The starting design is a nanobody set against a polymorphic toxin type 50 domain-containing protein from Actinomycetes, possibly a single domain of it. All structures and binding effects described here are predicted by computation, not measured.

Target: MPKVNSTISRQKQDRHILGGNGYRGGGYFNSHADAQAVLDAYQAGTAEIMGITKTGNIQIRVPSVVGYDNNPGMNRFGVPTNIFMIKGTKSPSVVPMNPQASAP

Starting nanobody, numbered sequentially along the chain: QVQLQESGGGLVQAGGSLRLSCAASGNSVSGLNMGWYRQAPGKEREFVAGIIRTVLFYADSVKGRFTISRDNAKNTVYLQMNSLKPEDTAVYYCAARPRIGTEDYWGQGTQVTVSS

Predicted structure:
Amino acid sequence: MPKVNSTISRQKQDRHILGGNGYRGGGYFNSHADAQAVLDAYQAGTAEIMGITKTGNIQIRVPSVVGYDNNPGMNRFGVPTNIFMIKGTKSPSVVPMNPQASAP
Amino acid sequence: QVQLQESGGGLVQAGGSLRLSCAASGNSVSGLNMGWYRQAPGKEREFVAGIIRTVLFYADSVKGRFTISRDNAKNTVYLQMNSLKPEDTAVYYCAARPRIGTEDYWGQGTQVTVSS
């Protein structure tokens, strides 16, 4: 499995916190602690790895963490999800995804 | 169960303004993700504006012209529509999603007609 730094990049993660600095829409968490919990589950090997994208991002299911998918044009407006994308390795961030997303 | 009732639609000349209201019952609007959608004849329904907690969202076609707001005391969400264009002509629907749960609730719609 890809090596990923153990700590979420707070600056990058702000783009995926509801009302956070630079947030312009898309999937979000209510807090940075929830994003860190997803990364912690990845590092602990306790989550379901759904797959790895061609660009190296990790799609993961973490039932113990709730994030929110947000794609209003597709009628998903703040929809709870346990499916996430871990992006980046040295400065990781986590994006909640469609709760019905299939493996990449 | 959430019930939604839109009002405030009508006929307006281009460049004019209207304010739509969506009165909710059965749940507080403060606990809902609220949105406005519209559908013109022969077209698919499209997103217009939405609010989650205090964060506002707008379709690119309405940014700078439309404003969504919420009045918790009146349990109502508003869509202020300024600088209206004939392209804004549609039936406008209020939609709500409780932050807990999977169900969407929709109003019956209100007609907005913008004449040139």

The nanobody's CDR2 loop rests against the target's Leu18, Tyr23, Tyr28 and Phe77, and its CDR3 reaches the target's Val79. Binder Asn33 hydrogen-bonds to the target's backbone at Phe77 and Gly78, while framework residues Tyr37 and Phe47 meet the target's Pro72. Every mutation is in the binder, and each variant is compared with the reference, the best design so far.

What follows from mutating isoleucine 51 to asparagine in CDR2 and arginine 99 to methionine in CDR3, residues that graze the target's Phe77 and Tyr68, respectively?

Result: Computed binding goes down sharply. Met99 reaches the target's Leu18 and Asn30, while binder Asn33 loses hold of Phe77. The interface seems to rearrange, though neither mutation can be singled out.

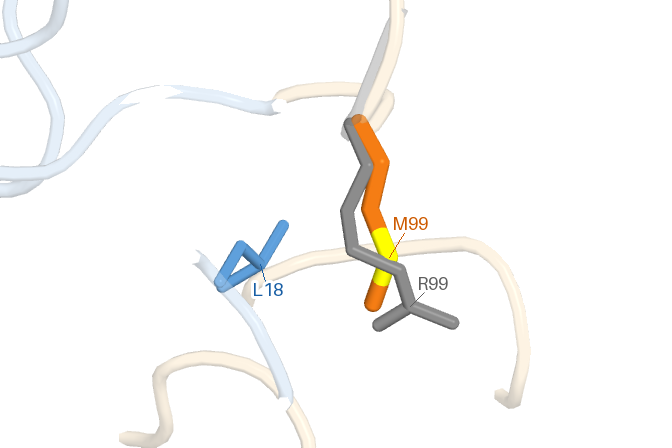
Arginine 99 to methionine near target Leu18, the old binder overlaid on the new pose, with the old side chain gray, the new orange and target residues blue. Only one of the repeated predictions is pictured each time, with dashes for its possible hydrogen bonds; the text counts only contacts that most of the models share.

Asn33 in CDR1 bonds to the target's backbone, and Ile52 in CDR2 lies against its Leu18, Tyr28 and Phe77. How does a variant with asparagine 33 to tyrosine and isoleucine 52 to tryptophan fare?

Result: It is far less likely to bind, by the model, and has no reliable placement. Either bulky ring may crowd the site.

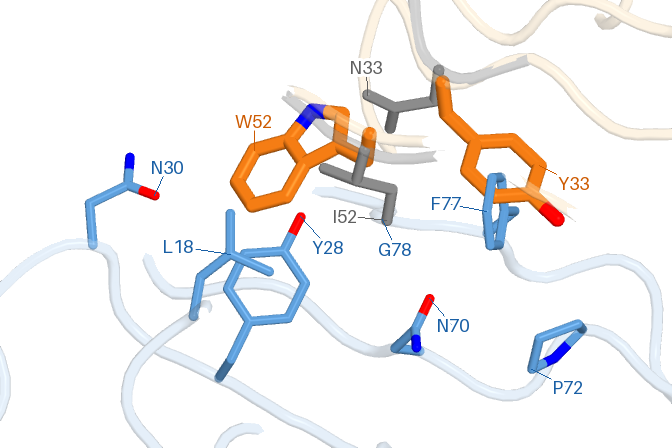
Asparagine 33 to tyrosine and isoleucine 52 to tryptophan, overlaid on the earlier pose near target Leu18, Tyr28 and Phe77.

What does arginine 99 to proline do, given that the arginine only brushes the target's Tyr68?

Result: The modelled interface improves, and this variant becomes the reference. Pro99 lightly touches the target's Tyr68, Gly78 and Pro80. With so little contact, the benefit may come from proline stiffening CDR3.

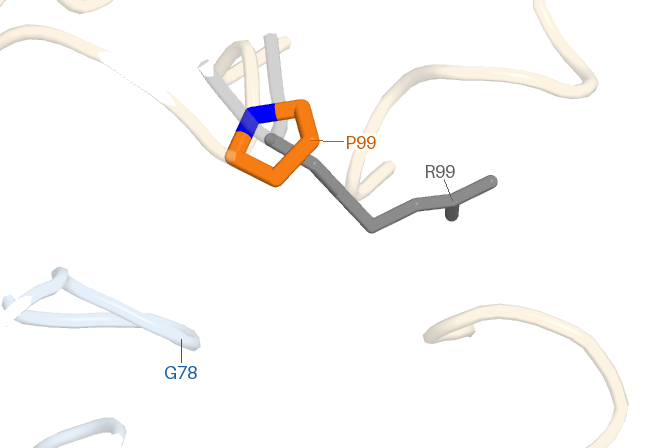
Arginine 99 to proline beside target Gly78.

Ile52 sits against the target's Leu18, Tyr28 and Phe77, while Ile100 in CDR3 skims its Pro80. What comes of isoleucine 52 to valine with isoleucine 100 to tryptophan?

Result: This is expected to be a much weaker binder. The shorter Val52 misses Tyr28, Trp100 finds no lasting contact, and binder Asn33 loses its bonds to the target's backbone. Either mutation could be responsible.

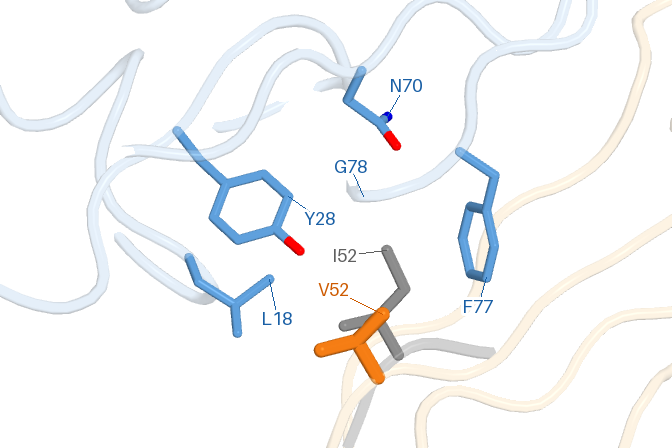
Isoleucine 52 to valine near target Leu18, Tyr28 and Phe77.

Arg53 in CDR2 leans on the target's Leu18 and hydrogen-bonds to its Asn30. What is the effect of arginine 53 to lysine?

Result: Computed binding holds about level, and the reference stays. Lys53 keeps the Leu18 contact without the hydrogen bond, suggesting that the bond matters little.

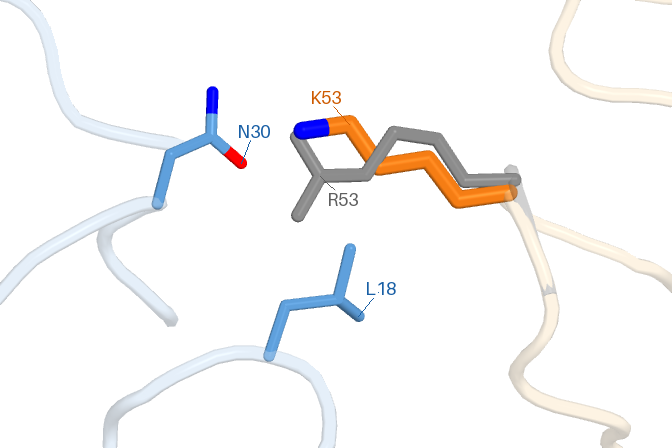
Arginine 53 to lysine with target Leu18 and Asn30.

Phe57 in CDR2 meets the target's Tyr23 and Phe77, and Arg97 in CDR3 meets its Val79. What happens with phenylalanine 57 to leucine and arginine 97 to leucine?

Result: The modelled interface deteriorates badly. Leu57 trades both aromatic partners for the target's Gly25, and Leu97 moves to Phe77. Lost ring packing may contribute, but the mutations cannot be separated.

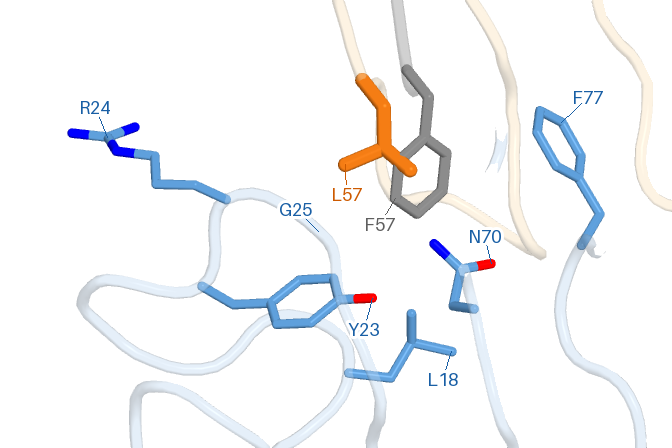
Phenylalanine 57 to leucine near target Tyr23, Gly25 and Phe77.

Ile100 makes only glancing contact with the target's Pro80. How does isoleucine 100 to leucine compare?

Result: Computed binding goes up, and Leu100 joins Pro99 in the reference. It settles against the target's Tyr68, probably because branching farther from the backbone suits that ring. Binder Arg53 loses its bond to the target's Asn30, consistent with that bond being dispensable.

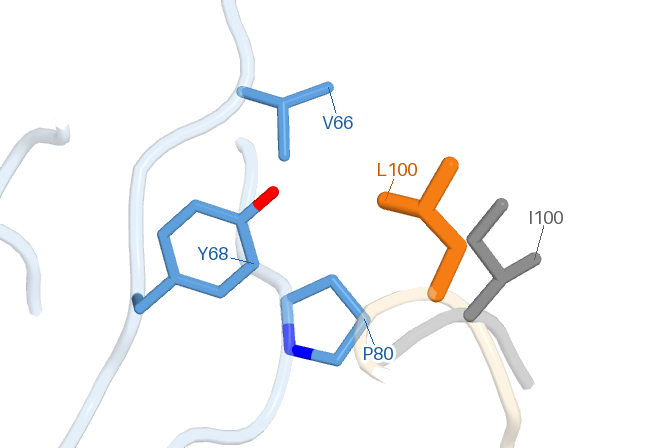
Isoleucine 100 to leucine among target Val66, Tyr68 and Pro80.

In CDR3, Gly101 grazes the target's Pro80 and Thr102 has no regular partner. What do glycine 101 to glutamate and threonine 102 to valine bring?

Result: The variant is more likely to bind, by the model, and both mutations are carried forward. Neither residue gains a contact, but binder Arg97 now hydrogen-bonds to the target's backbone at Phe77 and Gly78. One or both may help position the loop.

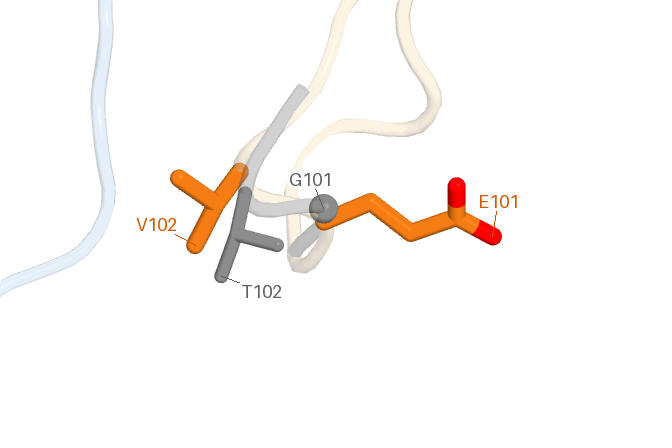
Glycine 101 to glutamate and threonine 102 to valine, with no target residue close enough to draw.

Phe57 lies against the target's Tyr23 and Phe77. What does phenylalanine 57 to tyrosine change?

Result: Computed binding goes down steeply. Tyr57 still meets Phe77, but a hydrogen bond replaces the packing against Tyr23. This spot appears to prefer a wholly nonpolar ring.

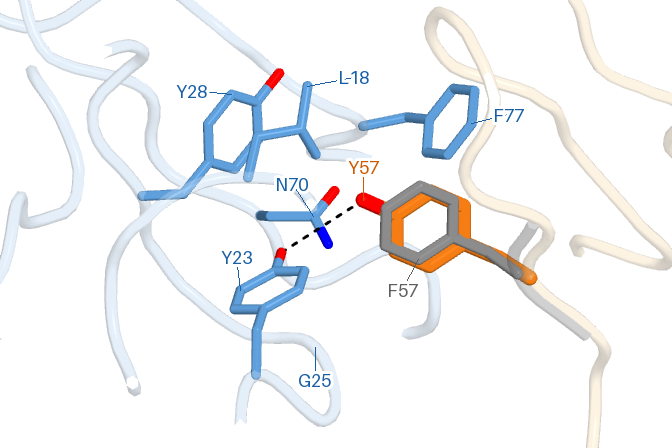
Phenylalanine 57 to tyrosine near target Tyr23 and Phe77.

Ile51 brushes the target's Phe77, and Ile52 now rests on its Tyr28 and Phe77. How do isoleucine 51 to phenylalanine and isoleucine 52 to glycine perform together?

Result: A far weaker binder is expected, with no dependable pose. Glycine removes a side chain that met both rings, though the larger Phe51 could also disturb CDR2.

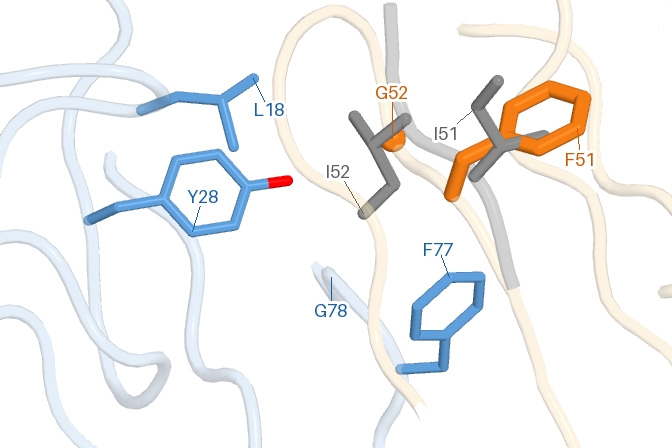
Isoleucine 51 to phenylalanine and isoleucine 52 to glycine, overlaid on the earlier pose near target Tyr28 and Phe77.

What if phenylalanine 57 to tyrosine, beside the target's Tyr23 and Phe77, is paired with leucine 100 to proline, beside its Tyr68?

Result: The model makes binding much less likely and cannot place the nanobody with confidence. Tyr57 is already costly alone, so the proline's share is unknown.

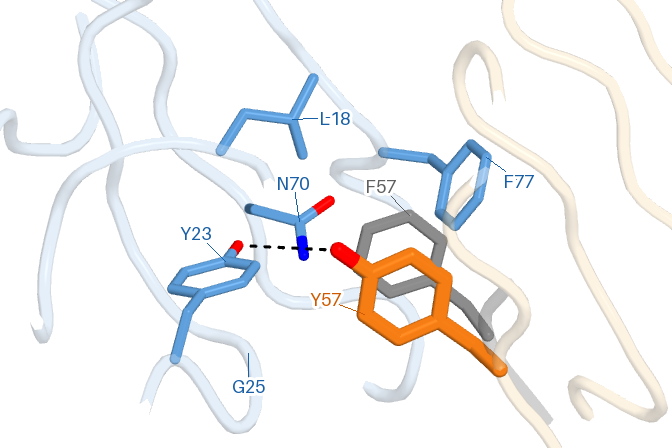
Phenylalanine 57 to tyrosine with target Leu18, Tyr23 and Phe77.

Arg53 now contacts just the target's Leu18. Where does arginine 53 to tyrosine lead?

Result: The modelled interface deteriorates greatly. Tyr53 meets the target's Gly19 and the pose shifts, separating binder Val55 from Leu18 and binder Phe57 from Tyr23. A rigid ring probably fits poorly where flexible arginine and lysine both serve.

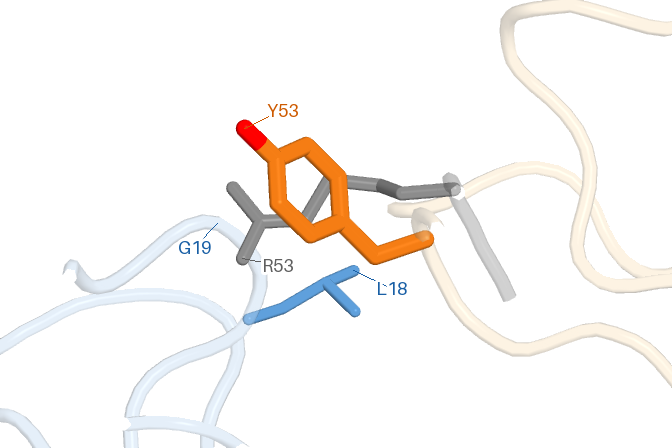
Arginine 53 to tyrosine near target Leu18 and Gly19, the old binder overlaid on the new pose.

Arg97 bonds to the target's backbone and touches its Val79, while Leu100 rests on its Tyr68. What results from arginine 97 to glycine with leucine 100 to lysine?

Result: Computed binding goes down by a wide margin. Gly97 has no stable contact, and Lys100 only skims the target's Pro80. Both losses plausibly matter.

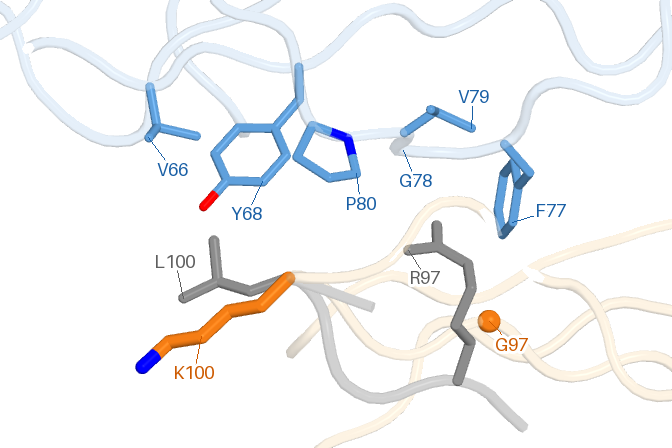
Arginine 97 to glycine and leucine 100 to lysine near target Tyr68 and Phe77 to Pro80.

What does arginine 97 to valine do alone, at the position that bonds to the target's Phe77 and Gly78 backbone and touches Val79?

Result: The variant is expected to be a much weaker binder. Val97 merely grazes Phe77 and Val79, and new backbone bonds from binder Asn33 and Tyr37 do not compensate. Arginine's reach and hydrogen-bond donors seem to be needed.

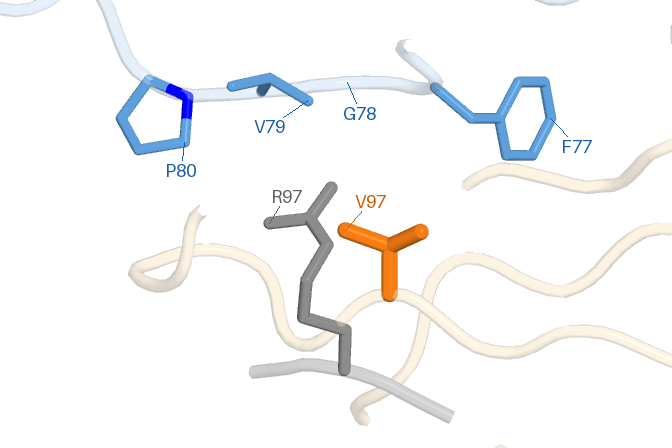
Arginine 97 to valine beside target Phe77, Gly78, Val79 and Pro80.

Ile52 contacts the target's Tyr28 and Phe77. How does isoleucine 52 to methionine fare?

Result: Binding is far less likely, by the model. Met52 adds contacts with the target's Leu18 and Gly78, yet binder Asn33 loses its Gly78 bond and binder Arg97 leaves Val79. The longer chain may unsettle its neighbors.

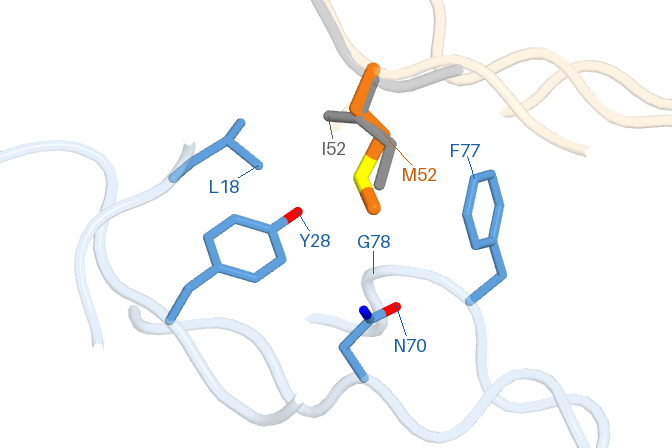
Isoleucine 52 to methionine among target Leu18, Tyr28, Phe77 and Gly78.

Leu100 sits on the target's Tyr68. What follows from leucine 100 to histidine?

Result: Computed binding goes down. His100 leaves Tyr68 and only brushes the target's Pro80, suggesting that a polar ring suits this nonpolar patch less well.

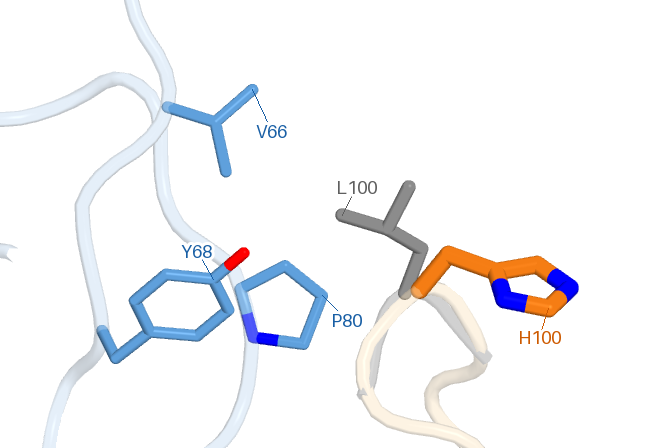
Leucine 100 to histidine near target Val66, Tyr68 and Pro80.

In CDR2, Gly50 skims the target's Phe77, and Ile52 meets its Tyr28 and Phe77. What comes of glycine 50 to threonine with isoleucine 52 to arginine?

Result: The modelled interface deteriorates severely, leaving no trustworthy pose. Added bulk at 50 or charge at 52 could each disrupt the fit.

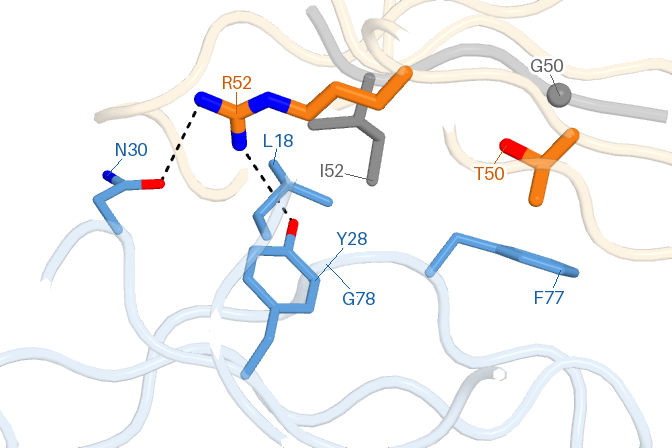
Glycine 50 to threonine and isoleucine 52 to arginine near target Tyr28 and Phe77.

With Arg53 touching only the target's Leu18, what does arginine 53 to lysine do in the current reference?

Result: Computed binding is essentially unchanged, and arginine stays. Lys53 keeps the Leu18 contact, presumably through its similar hydrocarbon stem.

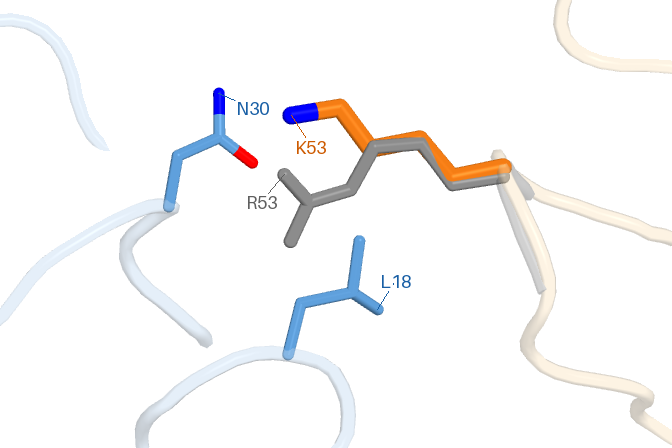
Arginine 53 to lysine beside target Leu18 and Asn30.

The best design overall carries arginine 99 to proline, isoleucine 100 to leucine, glycine 101 to glutamate and threonine 102 to valine, all in CDR3. It is expected to be a far stronger binder than the starting design, and its interface is predicted with confidence.

Best design: QVQLQESGGGLVQAGGSLRLSCAASGNSVSGLNMGWYRQAPGKEREFVAGIIRTVLFYADSVKGRFTISRDNAKNTVYLQMNSLKPEDTAVYYCAARPPLEVEDYWGQGTQVTVSS

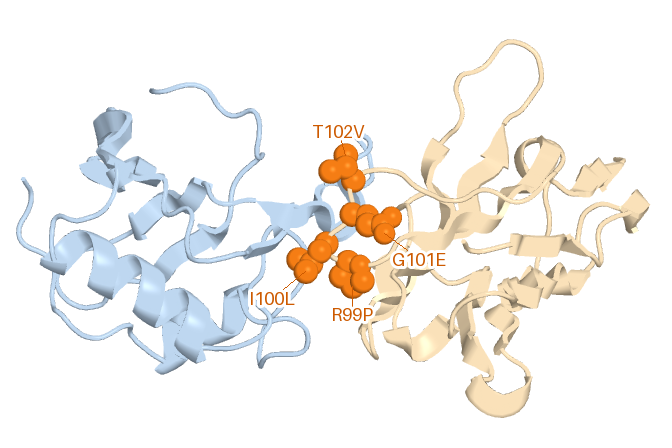
The final complex, with the target pale blue, the binder pale orange and side chains that differ from the start as orange spheres.

The predictions favor a binder that covers the target's aromatic residues with closely fitted nonpolar side chains: Ile52 against Tyr28 and Phe77, Phe57 against Tyr23 and Phe77, and Leu100 against Tyr68. Binder Phe47 and Val55 extend this surface, and position 53 takes a flexible arginine or lysine beside the target's Leu18. The target's strand backbone calls for hydrogen-bond donors, supplied by Arg97 at Phe77 and Gly78 and by Asn33 at Gly78. Pro99 and the Glu101 and Val102 pair are also favored, perhaps for shaping CDR3. The predictions argue against resizing Ile52, shortening Arg97, or placing tyrosine at 53 or 57 or histidine at 100, even when a new contact appears.